The target is a bacterial DUF2249 domain-containing protein.

Target sequence: MKNDARAGKESPIACDMGAIAPGLRGRHVATGGEVFRAVSEIRELPDGYLFRLPAEPDTLLKTAEFISLERLCCPFLGFTLAAEPEGGPVWLRLTGREGVKEFIREEVGGLLGVAIDWEVAR

Starting nanobody binder, numbered sequentially along the chain: EVQLVESGGGLVQPGGSLRLSCTASGMIFNILAMGWYRQAPGNQRELAATITGGGLTLYADSVKGRFTISRDKNTVYLQMNSLKPEDTAVYYCHLRLLFSSGSAEDYWGQGTQVTVSS

Modelled complex:
Amino acid sequence: MKNDARAGKESPIACDMGAIAPGLRGRHVATGGEVFRAVSEIRELPDGYLFRLPAEPDTLLKTAEFISLERLCCPFLGFTLAAEPEGGPVWLRLTGREGVKEFIREEVGGLLGVAIDWEVAR
Amino acid sequence: EVQLVESGGGLVQPGGSLRLSCTASGMIFNILAMGWYRQAPGNQRELAATITGGGLTLYADSVKGRFTISRDKNTVYLQMNSLKPEDTAVYYCHLRLLFSSGSAEDYWGQGTQVTVSS
């Protein structure tokens, strides 16, 4: 029996689709696309990005579905889904250690197929 | 079948304005991005302006402050102000759609000529 005591080990900053059941991978890619196509605003954080999403029930459900699988293939990401009161904005916060911001830029930019201005002034 | 129909090009003097429009028809759903790329003779096609499905707008540095992109349903508009001779190009409408499989595809219009000359 191996000793279970481990020093903190960080996952590589790379998507591992093998952590998602084969039958769910196609849907997961589609769900990610659906979430990020709806982004209306991007804010830079010290450790990640904040994405504004529509204040609609379908968006909330779909974003939660995205997170449920994305955290398996990208365990180096931190996720926060927030809904502001009174029909206010929905926000998806993606965070992580050094290198994660570049990963986020590459993945979201690649999906949208356009050069996003990631240096949006506050 | 997806089709893109552009209009609004033409000849204009430096400092002038033009407004391009492009309408997508066919099975249009899940727009990732819609906008304009331009190509001058001897150059590669380059982004001018695009708007994403959620309304995020993106501009090439060379047109920021002069061009304004907007979208109403499946029609995208490019307001081009303070035009310069270097804006002379064929402007191609671009549409990127997300499919239910998770793949994305790009569609291009025929192009409309914009010429800025005295």

All structures and binding outcomes here come from computation, not experiment.

## Variant 1: position 32

We begin with p.Leu32Ile in the binder's CDR1 loop, where leucine rests against target Arg37 and Leu111. The edit leaves the nanobody a stronger predicted binder, and we keep it. Ile32 meets target Leu112, whose backbone gains a hydrogen bond from binder Arg96. Isoleucine's earlier branching may fit this spot better.

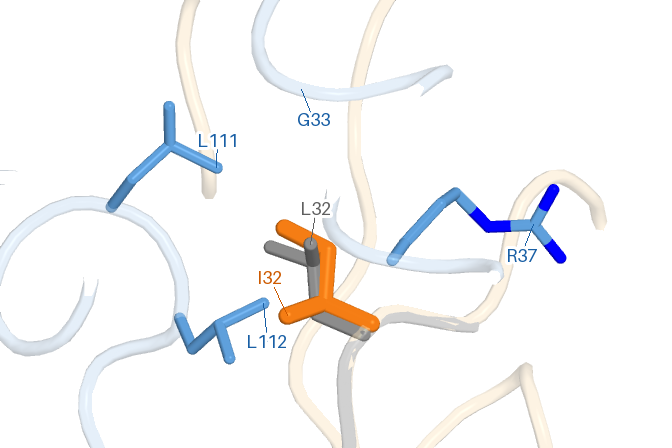
Close-up of p.Leu32Ile, with the old side chain gray, the new one orange, and target Gly33, Arg37, Leu111 and Leu112 blue. Only one of the repeated predictions is pictured each time, with dashes for its possible hydrogen bonds; some don't hold up in repeat predictions, and the text doesn't count them.

## Variant 2: position 54

In CDR2, p.Gly54Ala replaces a glycine that hydrogen-bonds to target Arg37, backbone to backbone. Against the best design so far, the computed effect on binding is a large reduction. Alanine contacts target Ala38, Val39 and Ser40, but binder positions 31 and 54 lose their bonds to Arg37. Even a methyl group seems to crowd this close approach.

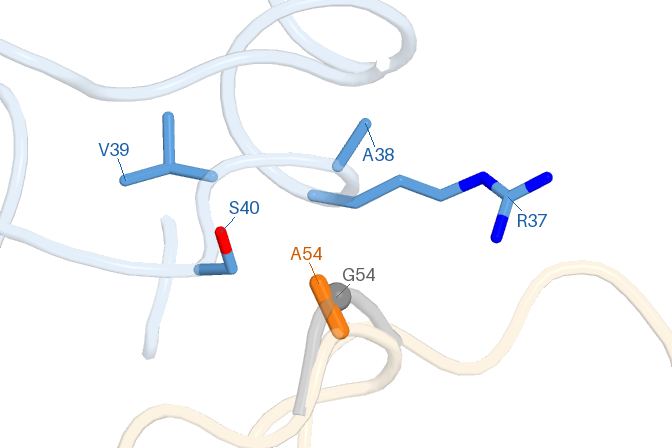
The p.Gly54Ala edit beside target Arg37 through Ser40.

## Variant 3: positions 33, 55 and 98

Before p.Ala33Phe + p.Gly55Leu + p.Leu98Asp, the alanine grazes target Leu112 and Val114, the glycine grazes Val39, and the leucine lies against Gly33 and Glu34. We'd expect this variant to bind far more weakly. No reliable pose emerges. Aspartate might repel target Glu34, but the edits cannot be separated.

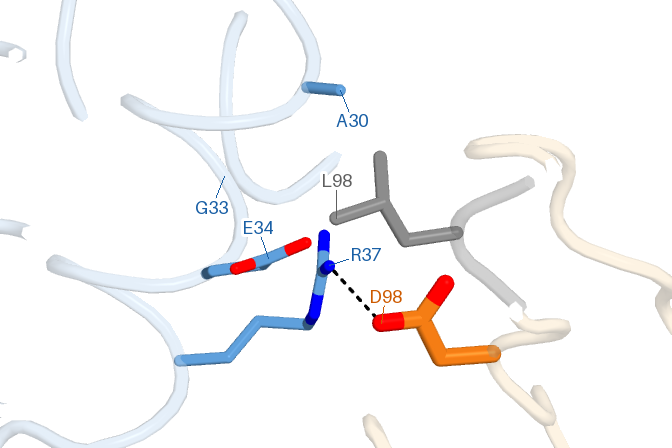
The p.Leu98Asp edit with target Gly33 and Glu34.

## Variant 4: positions 53, 56 and 99

Next comes p.Gly53Ser + p.Leu56Tyr + p.Phe99Leu. The glycine shares a backbone hydrogen bond with target Arg37, the leucine contacts Ser40 and Ile42, and the phenylalanine brushes Ala30. These edits leave a weaker predicted binder. Serine adds a bond to target Arg37 and tyrosine reaches Glu41, while binder Arg96 switches from target Leu112 to Gly110. Added contacts apparently need not mean a better fit.

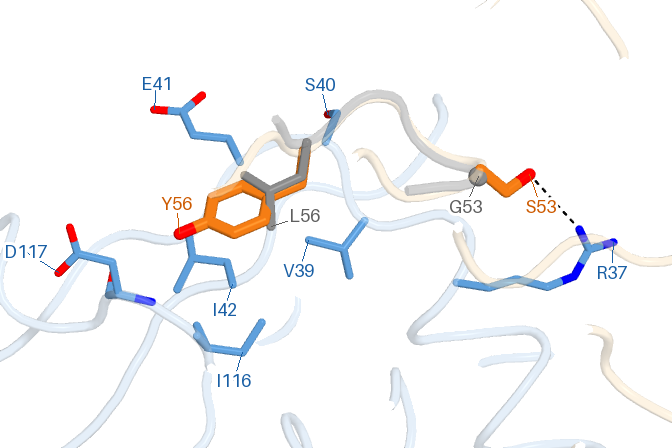
The p.Gly53Ser + p.Leu56Tyr edits near target Arg37, Ser40, Glu41 and Ile42.

## Variant 5: position 101

In CDR3, p.Ser101Asp replaces a serine that just reaches target Gly26. The modelled effect on binding is about neutral, so serine stays. Aspartate only skims target Gly26 and Ala30, probably leaving its charge in solvent.

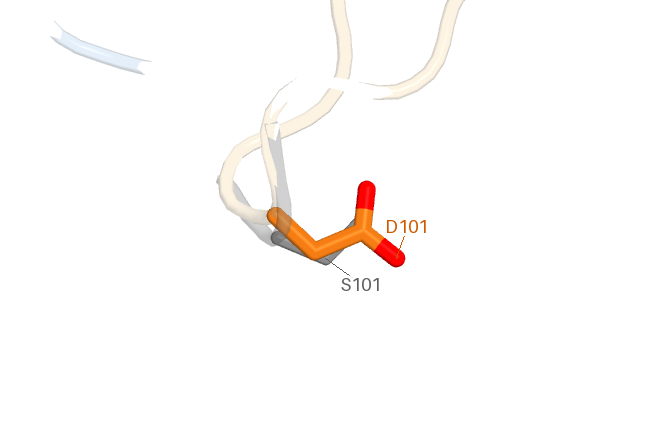
The p.Ser101Asp edit, with no target residue close enough to draw.

## Variant 6: positions 30, 31 and 54

With p.Asn30Asp + p.Ile31Tyr + p.Gly54Met, we change an asparagine resting on target Arg37 and two residues whose backbones bond to it. Expected binding is far weaker than for the best design so far. The pose shifts, all three positions lose Arg37, and methionine settles on target Ala38. Given variant 2, replacing the glycine plausibly contributes.

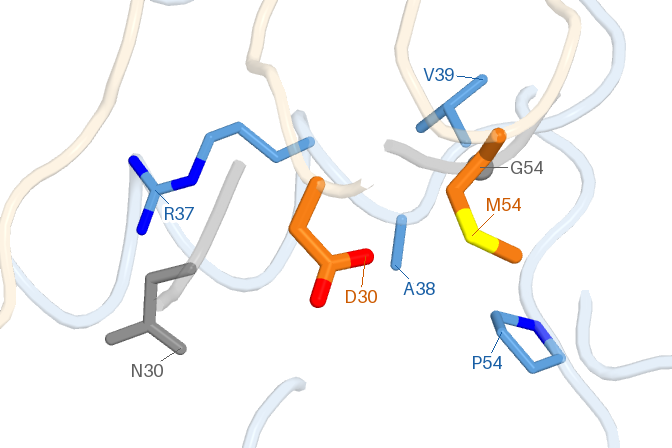
The p.Asn30Asp + p.Gly54Met edits near target Arg37, Ala38 and Val39.

## Variant 7: position 96

The CDR3 edit p.Arg96His removes an arginine that bonds to target Leu112's backbone and lies against Gly113. It leaves a weaker binder in the prediction. Histidine keeps the Gly113 contact but loses the bond, probably for lack of reach. The pose also shifts, separating binder Asn30 and Ile31 from target Arg37.

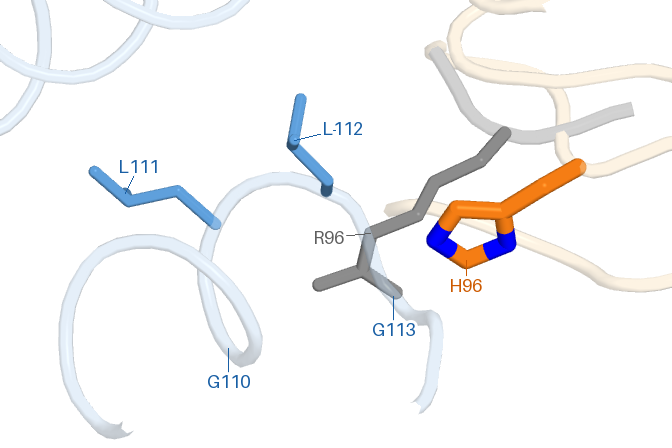
The p.Arg96His edit beside target Gly110 through Gly113.

## Variant 8: positions 53, 96 and 101

In p.Gly53Asp + p.Arg96Leu + p.Ser101Ala, the outgoing glycine and arginine bond to target Arg37 and Leu112 respectively, while the serine grazes Gly26. The computed effect on binding is a large reduction. No dependable pose is available to explain it, though leucine's side chain cannot replace arginine's hydrogen bond.

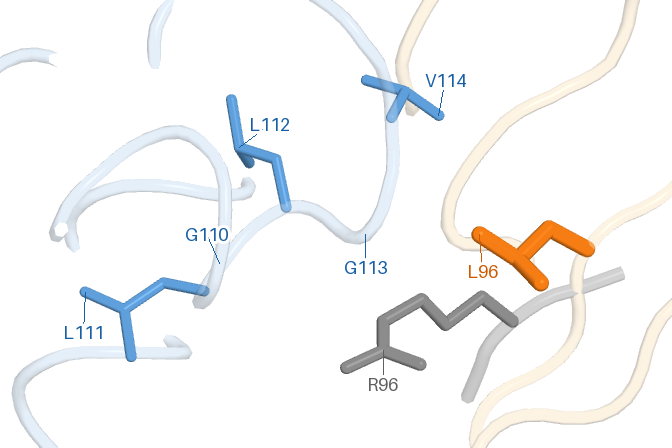
The p.Arg96Leu edit with target Gly110 through Val114.

## Variant 9: positions 53, 58 and 99

Now consider p.Gly53Ser + p.Leu58Ala + p.Phe99Leu. The glycine bonds to target Arg37, the leucine sits against Val114 and Ile116, and the phenylalanine brushes Ala30. We'd expect stronger binding than for the best design so far, and all three edits carry forward.

Ser53 hydrogen-bonds to target Arg37, Ala58 lightly touches target Ala115, and Leu99 has no steady partner. Binder Leu56 also gains target Glu41. A smaller residue at 58 may let CDR2 settle. Variant 4 shares two of these edits but differs at both 56 and 58, so no single edit earns the credit.

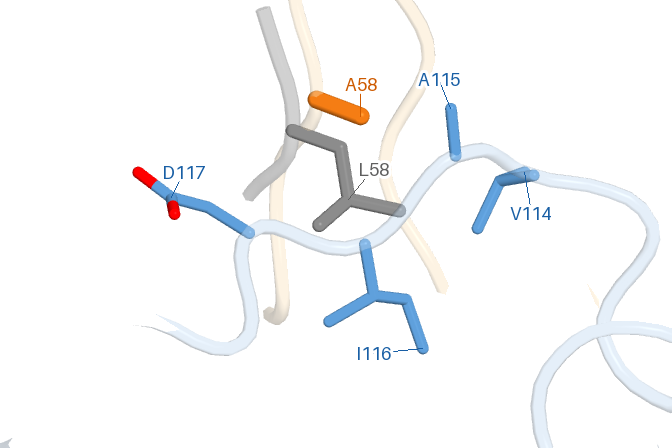
The p.Leu58Ala edit beside target Val114 through Asp117.

## Variant 10: positions 31, 52 and 101

Before p.Ile31Glu + p.Thr52Tyr + p.Ser101Tyr, the isoleucine's backbone bonds to target Arg37, the threonine skims Arg37, Val39, Leu112 and Val114, and the serine grazes Gly26. The edits leave a far weaker predicted binder. Glu31 keeps the backbone bond, Tyr52 bonds to target Leu112 and contacts Ile116, and Tyr101 remains peripheral. The contacts show no clear cause, although bulk at 52 is a candidate.

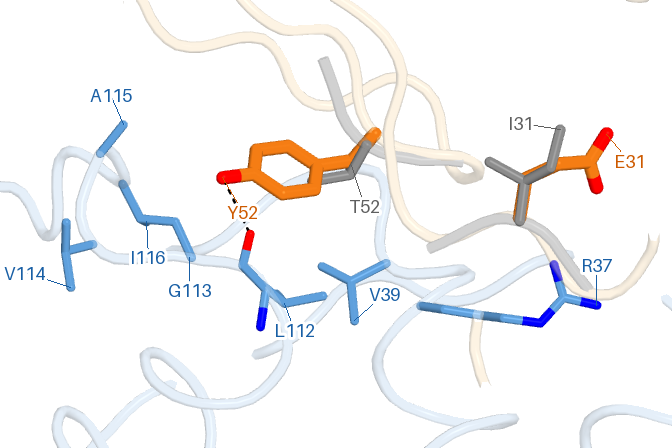
The p.Ile31Glu + p.Thr52Tyr edits near target Arg37, Leu112 and Ile116.

## Variant 11: position 29

The CDR1 edit p.Phe29Ser replaces a phenylalanine with no lasting target contact. Its modelled effect on binding is an improvement, and we keep it. Serine has no steady partner either, though binder Thr50 gains target Ala115. Any benefit is presumably indirect, perhaps through loop shape.

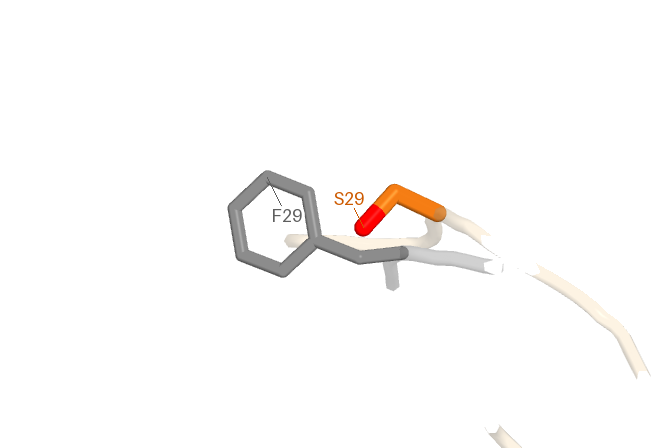
The p.Phe29Ser edit, with no target residue near enough to show.

## Variant 12: position 52

Here p.Thr52Tyr comes alone, replacing a CDR2 threonine in light contact with target Arg37, Val39, Leu112, Val114 and Ile116. We'd expect far weaker binding. Tyrosine presses against Leu112 and Ile116. Binder Lys64 and Arg96 gain polar contacts, but Asn30, Ala33 and Thr50 lose target Glu34, Val114 and Ala115 respectively. The ring probably overfills an enclosed site, which could also explain variant 10.

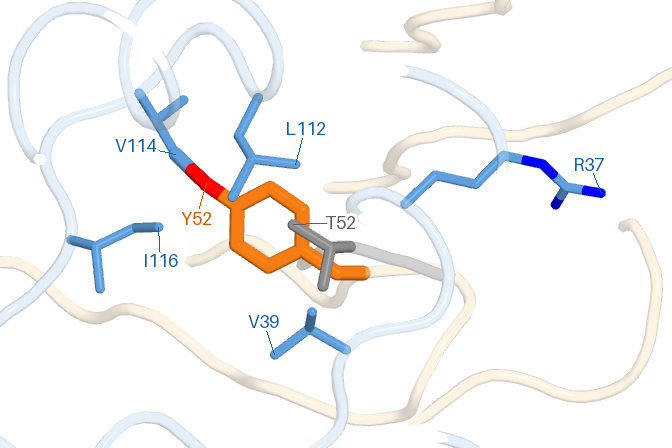
The p.Thr52Tyr edit among target Arg37, Val39, Leu112, Val114 and Ile116.

## Variant 13: position 56

With p.Leu56Ile, we reshape a CDR2 side chain covering target Val39 through Ile42, plus Ile116. This leaves a roughly equal predicted binder, and leucine stays. Isoleucine covers the same residues, suggesting that either aliphatic shape suits this patch.

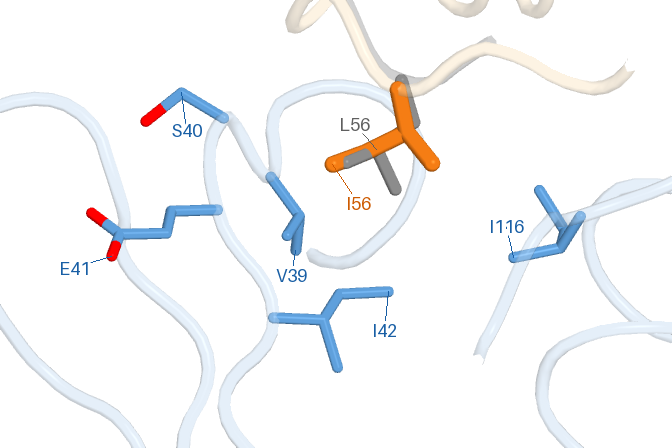
The p.Leu56Ile edit with target Val39 through Ile42, and Ile116.

## Variant 14: position 101

The edit p.Ser101Asn replaces a serine now brushing target Gly26 and Ala30. Its computed effect on binding is essentially neutral, so it is not kept. Asparagine makes the same faint contacts, probably too marginal to matter.

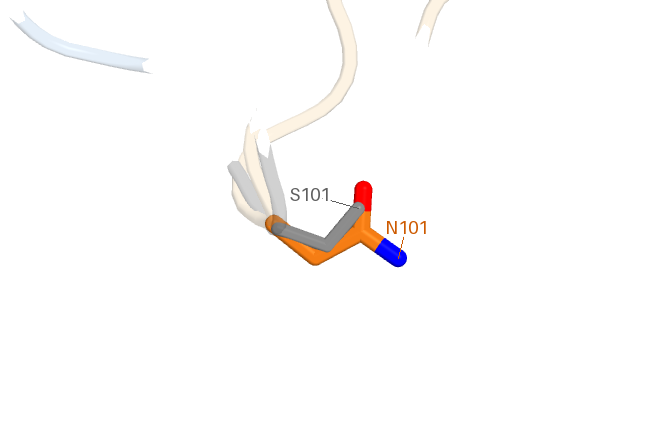
The p.Ser101Asn edit, with no target residue within drawing distance.

## Variant 15: positions 32, 53 and 57

The set p.Ile32Leu + p.Ser53Gly + p.Thr57Lys includes two reversions. The isoleucine contacts target Arg37 and Leu112, the serine bonds to Arg37, and the threonine pairs backbones with Asp117. Expected binding is weaker than for the best design so far. Leucine keeps only Arg37, while glycine and lysine lose the hydrogen bonds. Any of these losses could contribute.

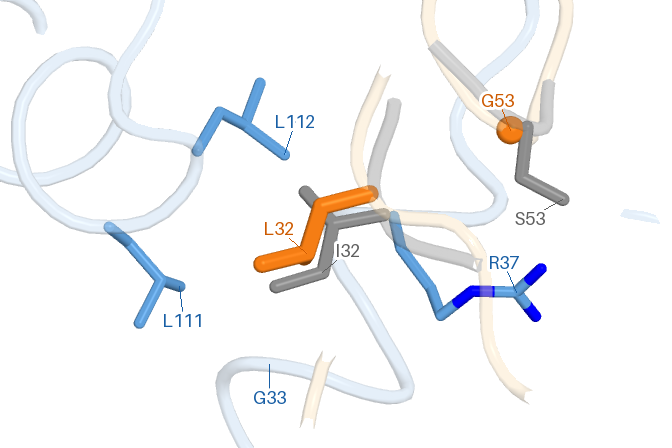
The p.Ile32Leu + p.Ser53Gly edits near target Arg37, Leu111 and Leu112.

## Variant 16: position 101

With p.Ser101Arg, a positive charge replaces the serine skimming target Gly26 and Ala30. The predicted binder is about equally good, and serine stays. Arginine skims the same residues, though binder Asn30 loses its bond to target Glu34. This position seems indifferent to charge.

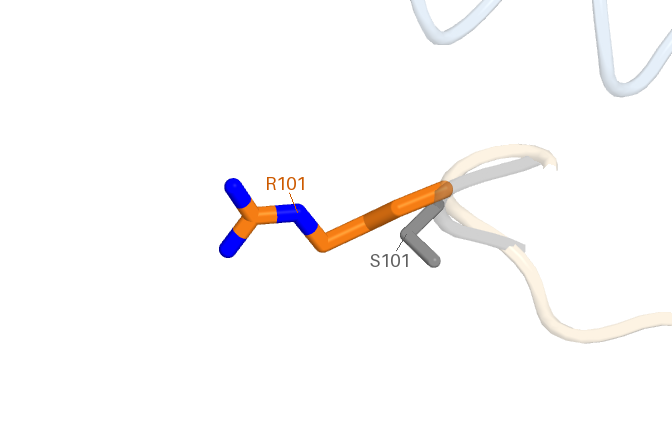
The p.Ser101Arg edit, with no target residue close enough to appear.

## Variant 17: positions 52, 100 and 102

In p.Thr52Glu + p.Ser100Ile + p.Gly102Trp, the threonine lightly touches target Arg37 and nearby hydrophobic residues, the serine grazes Ala30, and the glycine brushes Gly26, Val29 and Ala30. The modelled effect on binding is a large reduction. Without a trustworthy pose, a buried charge at 52 or crowding against the target helix remains conjecture.

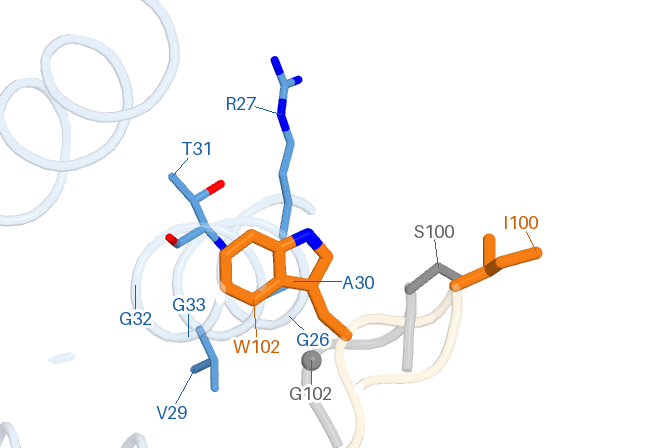
The p.Ser100Ile + p.Gly102Trp edits laid onto the earlier design's pose, near target Gly26, Val29 and Ala30.

## What the predictions favor

Variant 11 is the best design overall, carrying p.Phe29Ser + p.Leu32Ile + p.Gly53Ser + p.Leu58Ala + p.Phe99Leu. Its interface is confidently modelled, and its predicted binding is far better than the starting design's.

Final sequence: EVQLVESGGGLVQPGGSLRLSCTASGMISNIIAMGWYRQAPGNQRELAATITSGGLTAYADSVKGRFTISRDKNTVYLQMNSLKPEDTAVYYCHLRLLLSSGSAEDYWGQGTQVTVSS

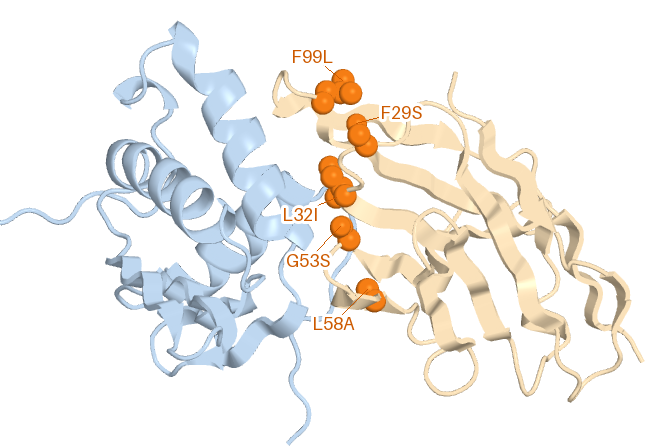
The whole final complex, with the target pale blue, the binder pale orange and the changed side chains as orange spheres.

The predictions favor surrounding target Arg37 with hydrogen bonds from binder Asn30, Ser53 and the backbones of Ile31 and Gly54. At target Leu112, they favor isoleucine at binder position 32 and a long hydrogen-bond donor, arginine, at 96. Leucine or isoleucine at 56 suits the patch around target Ile42. Binder Thr57 pairs backbones with target Asp117, the small binder Ala58 fits against target Ala115 and Ile116, and binder Leu98 covers target Gly33 and Glu34.

Away from the binder's main contacts, serine is preferred to phenylalanine at 29, while polar or charged replacements at 101 change little. The predictions argue against adding even a methyl group at 54, placing a bulky ring at 52, or shortening the arginine at 96.